Mutational analysis of a nanobody modelled against an integrase DNA-binding domain

The target is an integrase DNA-binding domain-containing protein from Xanthomonadaceae, modelled with this sequence: MLTDTKLRSLKPRASVYRMADCTGLAIEVRPTGSKQWRCRYRFAGKANMAALGEYPSMSLQQARAERDRLRALLKGG

The starting binder is a nanobody (VHH) of 119 residues: QVQLVESGGGLVQPGGSLRLSCAASGFTVLFYSMYWVRQAPGKGPEWLSHMFSFTNYVKYTDSVKGRFTISRDNAKNTLYLQMNSLKPDDTAVYYCVAVDETDGPREYWGQGTQVTVSS

Computed backbone of the complex, before any changes:
């Protein structure tokens, strides 16, 4: 699971990389230094990926809430 | 099949306002990263605003912050750009772009709508 301390410590690399939280949520770190929230989900039998927002303006707590809301809507709400 | 159809462009005086619409079909705008992009004559494309998927999180380039507002109407499956305080430098063709990031970025572009800001 991610923490705010871990999120602040993540540095850009030459290529994009992701660090998982849980339940499909991850932080994607771009070479530019941008940190974007990603969430894997299933829809119509297919795996998909959403871009929910950016850290730190979207906090870890907010990102987890948005992941839970997405999953609830996909289960029929 | 994915389609994006922009509308709402036209001629407007400096200081005026326009609202652009992007009607989408073949996919649900809520689940895609949606962008407004403009291209002025002789210039490269400028990515103005990003509506992140699923959330109400939005980003703007500095040239339009405070003047332009991106929004999404999920019931109509439509993306909007409210443009206020328009300047001659805003003259361009405006495109709606949807990005599918599931298997690597794939961009779907509309036909564009012309915005002309002139006295």
């Amino acid at each position: 699971m991610l923490t705010d301390t871990k999120l602040r410590s993540l540095k850009p690399r030459a290529s994009v990389y992701r660090m998982a939280d849980c339940t499909g949520l991850a932080i994607e770190v771009r070479p530019t230094g941008s940190k974007q929230w990603r969430c894997r989900y299933r829809f119509a039998g297919k795996a998909n990926m959403a871009a929910l927002g950016e850290y730190p303006s979207m906090s870890l707590q907010q990102a987890r809430a948005e992941r839970d809301r997405l999953r609830a809507l996909l289960k029929g709400g | 099949q994915v389609q994006l159809v922009e509308s709402g462009g036209g001629l407007v005086q400096p200081g005026g306002s326009l609202r652009l619409s992007c009607a989408a079909s073949g996919f649900t705008v809520l689940f895609y990263s949606m962008y407004w992009v403009r291209q002025a004559p002789g210039k490269g494309p400028e990515w103005l605003s990003h509506m992140f998927s699923f959330t109400n999180y939005v980003k703007y380039t500095d040239s339009v912050k405070g003047r332009f507002t991106i929004s999404r109407d999920n019931a109509k499956n439509t993306l909007y750009l409210q443009m206020n305080s328009l300047k001659p430098d805003d003259t361009a063709v405006y495109y709606c772009v949807a990005v599918d990031e599931t298997d690597g970025p794939r961009e779907y572009w509309g036909q564009g709508t012309q915005v002309t800001v002139s006295s």

The site spans a face of the target's β-strands, a loop carrying E54, S57 and M58, and helical surface that includes E66, R69, L70 and L73. The starting binder lays CDR2 against the target's A51 to M58 stretch and the helix, while CDR3 reaches target R38 and N48. Residues are numbered sequentially along each chain, without an antibody numbering scheme. All structures and binding effects described here are computed, not measured. Each variant is made from, and compared with, the best design so far, called the reference.

S53L, in CDR2, is predicted to diminish binding. The binder's serine hydrogen-bonds to the backbone of target A51 through both its main chain and its hydroxyl. Leucine lacks the hydroxyl and adds bulk beside the target strand, which may be why the variant has no reliable pose.

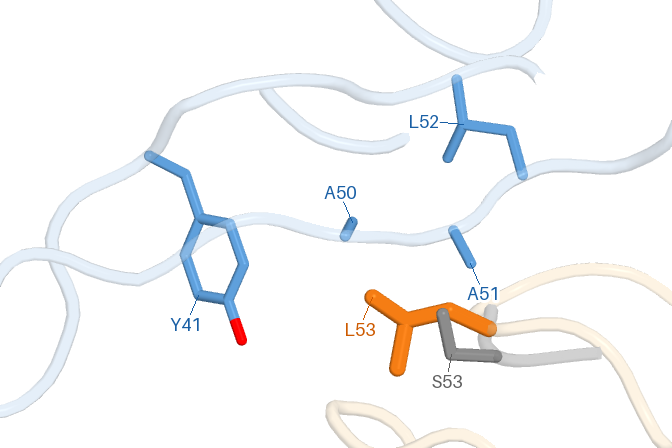
S53L near target A50, A51 and L52, with the old side chain gray, the new one orange and target residues blue. Only one of the repeated predictions is pictured each time, with dashes for its possible hydrogen bonds; the text counts only contacts that most of the models share.

S33D, in CDR1, is predicted to be damaging. The serine only grazes target A51, and the variant cannot be placed with confidence. So small a contact explains little, although a short carboxylate might lose water here without reaching a partner.

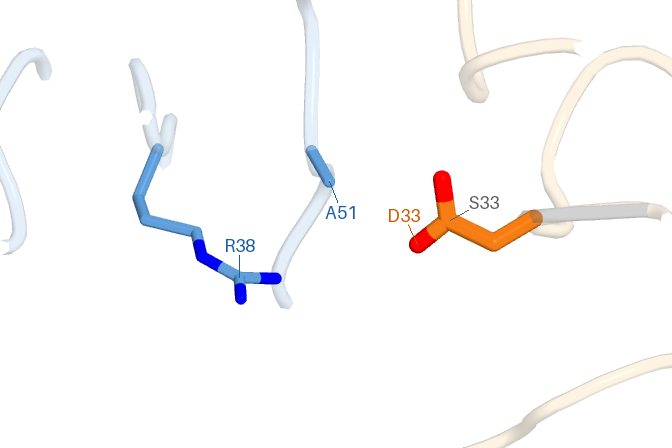
S33D with target R38 and A51, the variant overlaid on the earlier design's pose.

F54I is predicted to destabilize the complex. The binder's phenylalanine lies against target L52, R69, L70 and L73, with its backbone hydrogen-bonded to R69. The isoleucine variant has no well-defined binding mode, suggesting that a compact, branched side chain covers this largely hydrophobic patch less well than a ring.

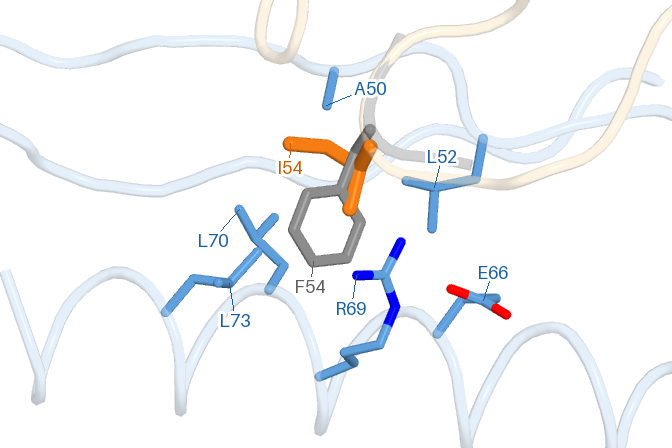
F54I near target L52, R69, L70 and L73.

Y57V, also in CDR2, is predicted to diminish binding. The tyrosine rests on target G53, E54, S57 and M58 and hydrogen-bonds to that serine. Valine is probably too short to span the loop, and the modelled placement becomes uncertain.

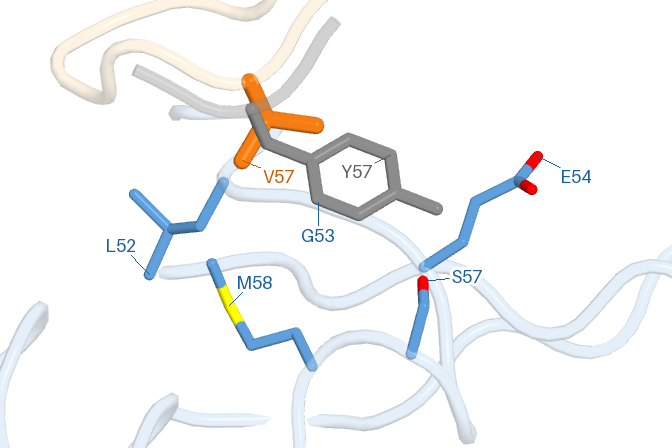
Y57V beside target G53, E54, S57 and M58.

F54M is predicted to be damaging and yields no dependable pose. Methionine is longer than isoleucine, but it is flexible and lacks the flat face that phenylalanine presents to the target's leucines. Hydrophobicity alone appears insufficient here.

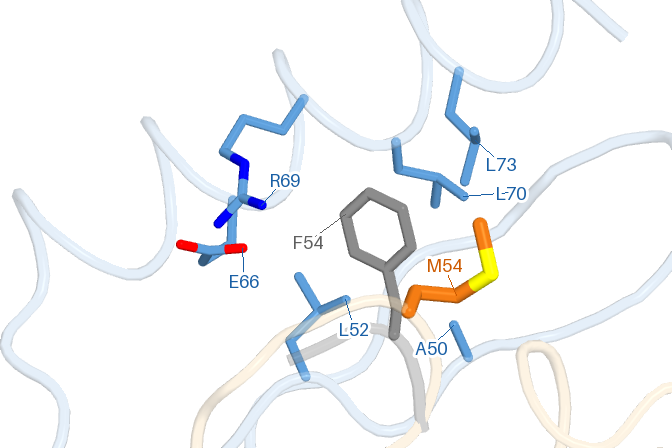
F54M with target L52, R69, L70 and L73.

E101Y, in CDR3, is predicted to destabilize the complex. The glutamate forms a salt bridge with target R38, which a neutral tyrosine cannot reproduce. No convincing arrangement of the two chains emerges.

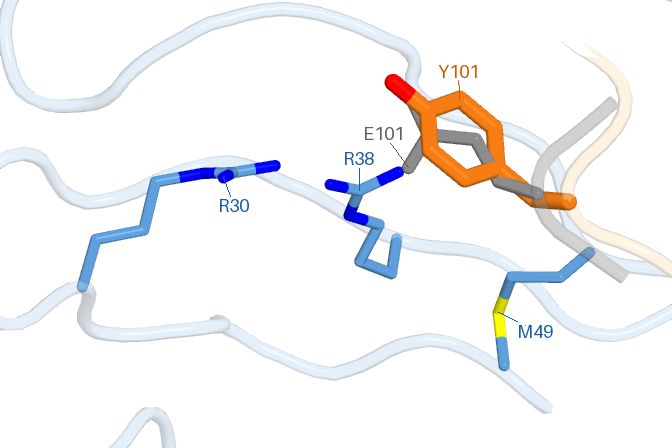
E101Y near target R30 and R38, the variant superposed on the earlier design's pose.

E101S is predicted to diminish binding, again without a trustworthy pose. Since a large and a small neutral residue both fare worse, the likely cause is the missing charge opposite target R38.

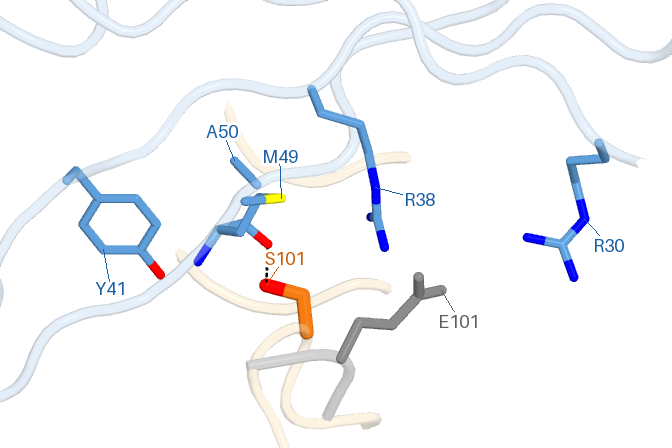
E101S with target R30, R38 and M49.

F31I, in CDR1, is predicted to be damaging. The phenylalanine makes only marginal contact with target Y41 and L70, yet the variant's position is unresolved. These contacts do not account for the result.

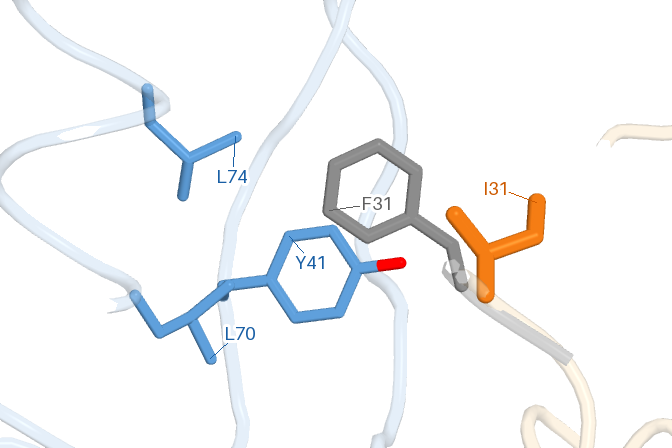
F31I near target Y41, L70 and L74.

S53N is predicted to destabilize the complex and leaves the pose in doubt. Asparagine can form hydrogen bonds, but its larger amide may not fit where the serine hydroxyl meets the backbone of target A51.

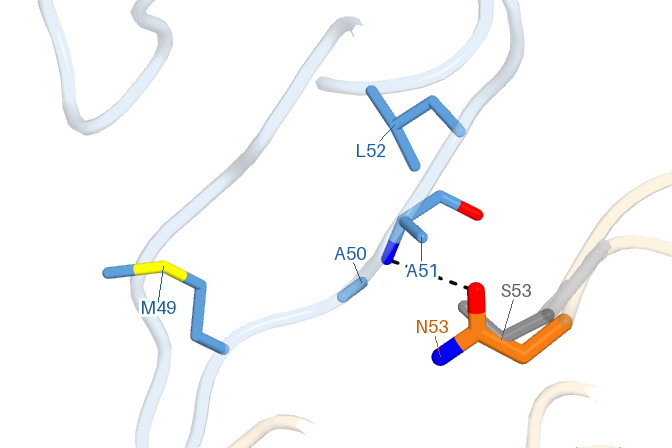
S53N alongside target A50, A51 and L52.

F52M, in CDR2, is predicted to diminish binding sharply. The binder's ring covers target Q36, A51, L52, G53 and E54, whereas the variant has no credible placement. Alanine and glycine leave a shallow surface that plausibly suits a rigid, flat side chain better than a flexible one.

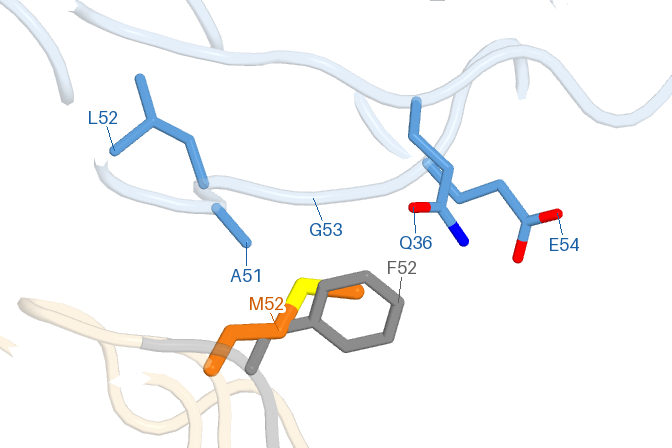
F52M with target Q36, A51, L52 and G53.

Y57L is predicted to be damaging. Leucine is larger than valine, but it too gives no reliable model in place of the tyrosine's contacts along the target's G53 to M58 loop. Both mutations remove the ring and the hydroxyl together, so neither shows which matters.

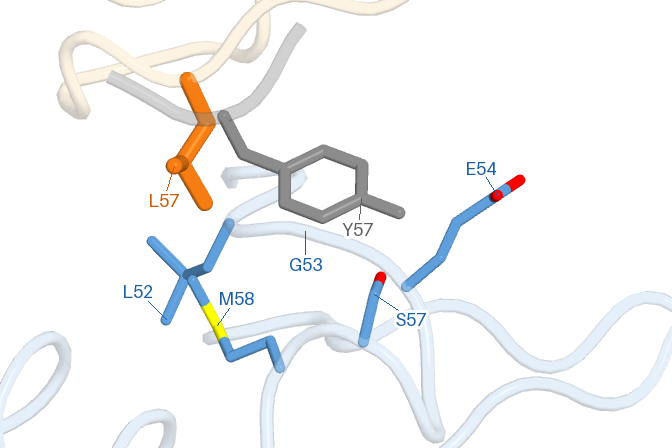
Y57L near target G53, E54, S57 and M58.

Y57F is predicted to boost binding. Phenylalanine keeps the packing on target G53, E54, S57 and M58 and gives up the hydrogen bond to S57. The ring therefore seems to be the useful part, while the hydroxyl may not repay the cost of shedding water. Y57F is carried forward as the new reference, in which some neighbouring contacts shift a little.

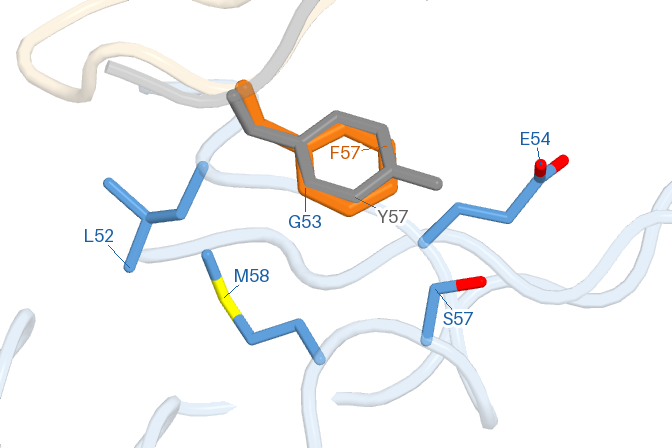
Y57F against target G53, E54, S57 and M58.

S53F is predicted to diminish binding. The new ring lies against target Y41, A50, L52 and L70, and binder F52 gains contact with target E54. However, the serine's hydrogen bonds to target A51 disappear, as does one from binder T102 to the backbone of target M49. Added packing apparently does not compensate for lost bonding to the strand.

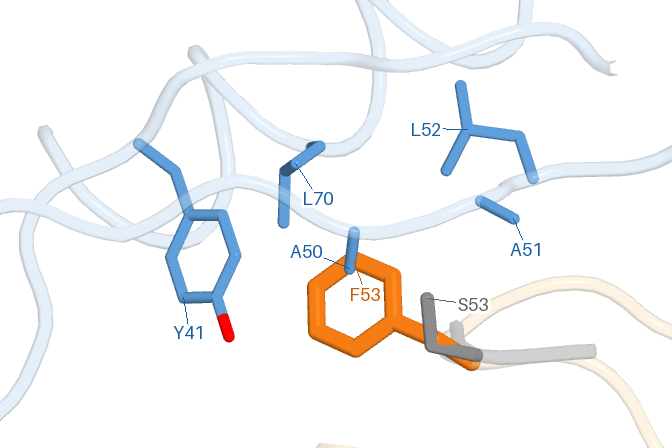
S53F among target Y41, A50, L52 and L70.

F52P is predicted to be severely damaging, with no settled pose. Proline removes the ring that covers target Q36, A51, L52 and G53. It also constrains the backbone next to binder S53, although the large loss with methionine suggests that removing the ring is harmful enough.

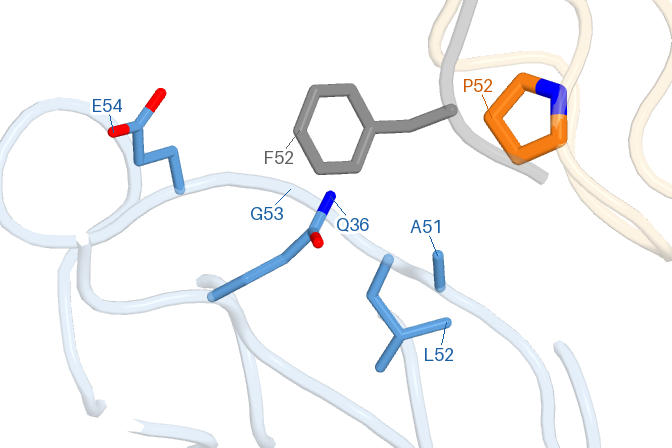
F52P near target Q36, A51, L52 and G53.

F31Y is predicted to be tolerated, with essentially no change in binding. A glancing contact with target Y41 gives way to packing on target F43. Set beside F31I, this suggests that an aromatic residue suits the position and that the hydroxyl adds little. The reference keeps F31.

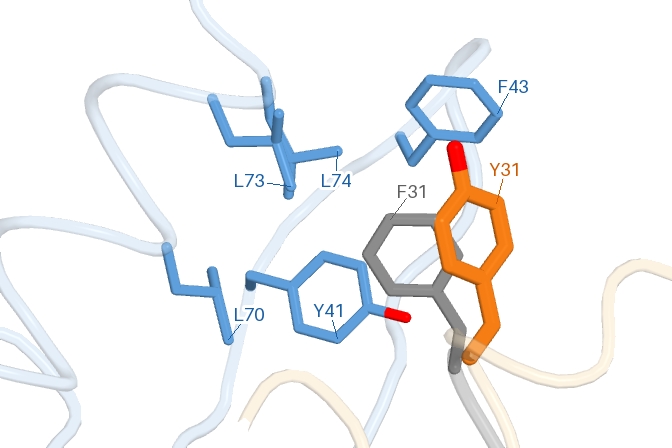
F31Y with target Y41, F43 and L70.

S33T is predicted to destabilize the complex. Threonine, like serine, only brushes target A51, but binder F57 loses its packing on target G53 and E54. The extra methyl group may shift how the binder sits without supplying an interaction of its own.

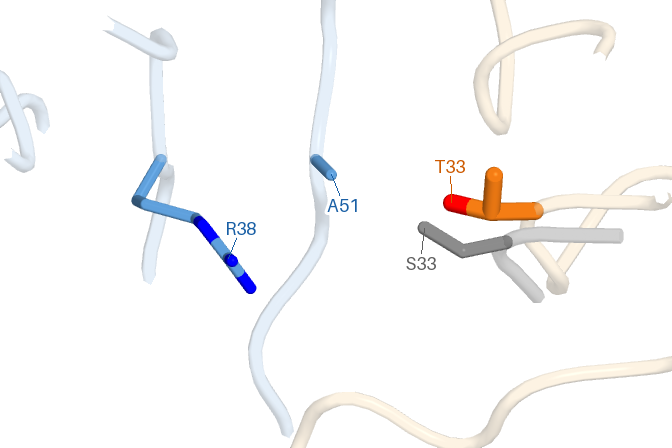
S33T near target R38 and A51.

F54G is predicted to diminish binding greatly, and the variant cannot be positioned reliably. In the reference, this phenylalanine packs against target L52, L70 and L73. Glycine would leave that patch uncovered and could also loosen CDR2.

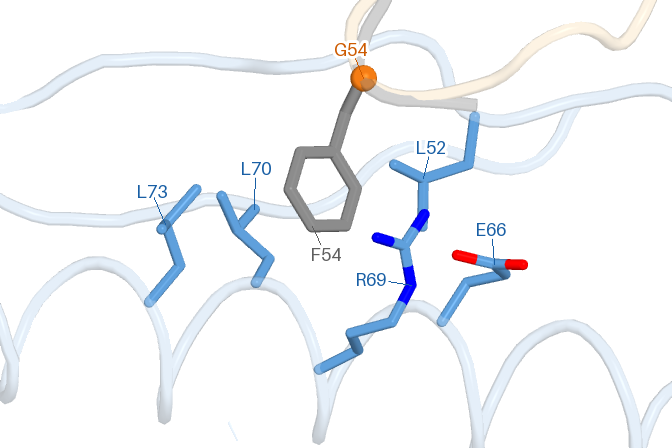
F54G with target L52, L70 and L73, the variant overlaid on the earlier design's pose.

F54W is predicted to boost binding substantially. Where phenylalanine contacts target L52, L70 and L73, tryptophan packs on Y41, A50 and L70, hydrogen-bonds to Y41 and has a backbone hydrogen bond to R69. A broader ring with an NH donor seems to suit this patch, consistent with the losses for isoleucine, methionine and glycine. The gain comes despite binder T55 losing contact with target M58 and binder E101 approaching the like-charged target E28. The reference becomes F54W+Y57F.

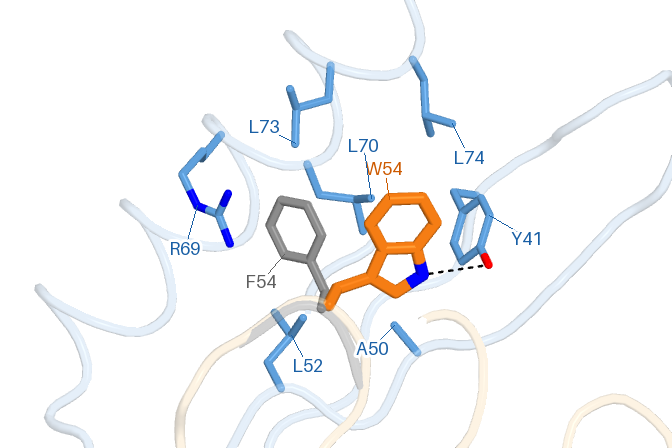
F54W among target Y41, A50, R69 and L70.

S33E is predicted to be advantageous. In place of the serine's faint contacts with target R38 and A51, glutamate forms a salt bridge with R38 and packs on A51. The backbone of binder T102 also gains a hydrogen bond to target R40. Glutamate's extra methylene may provide reach that aspartate lacks, although S33D was made in the starting background and the comparison is indirect. S33E is retained.

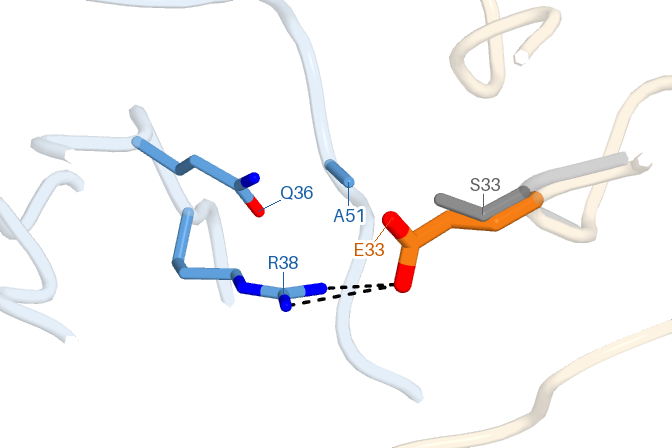
S33E with target Q36, R38 and A51.

The best design overall is S33E+F54W+Y57F. It has a confidently modelled interface and is predicted to bind far better than the starting nanobody.

Its sequence is: QVQLVESGGGLVQPGGSLRLSCAASGFTVLFYEMYWVRQAPGKGPEWLSHMFSWTNFVKYTDSVKGRFTISRDNAKNTLYLQMNSLKPDDTAVYYCVAVDETDGPREYWGQGTQVTVSS

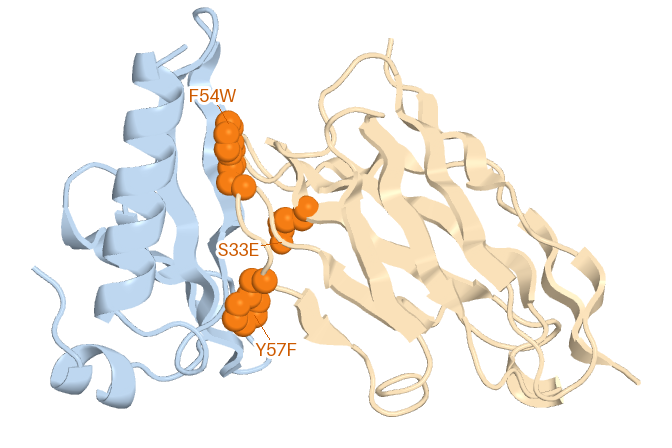
The final complex, with the target pale blue, the binder pale orange and the side chains that differ from the start as orange spheres.

For this target, the predictions favor a CDR2 that combines aromatic packing with hydrogen bonds to the exposed strand. Binder position 52 prefers phenylalanine over target Q36, A51, L52 and G53. Position 54 does best with tryptophan, which in the final model reaches target Y41, A50, L70 and L73, and position 57 with phenylalanine along the target's G53 to M58 loop. Among these rings, serine is favored at binder position 53, bonded to the backbone of target A51.

The predictions also favor glutamates facing the target's arginines, with binder E33 pairing with R38 and binder E101 with R30 and R38. Binder position 31, near target F43, accepts phenylalanine or tyrosine. Binder T55, K59 and T102 contribute hydrogen bonds or a salt bridge in the model but were not varied. The changes to avoid, by these predictions, are non-aromatic residues at binder positions 31, 52, 54 and 57, larger side chains at 53, aspartate or threonine at 33, and loss of the negative charge at 101.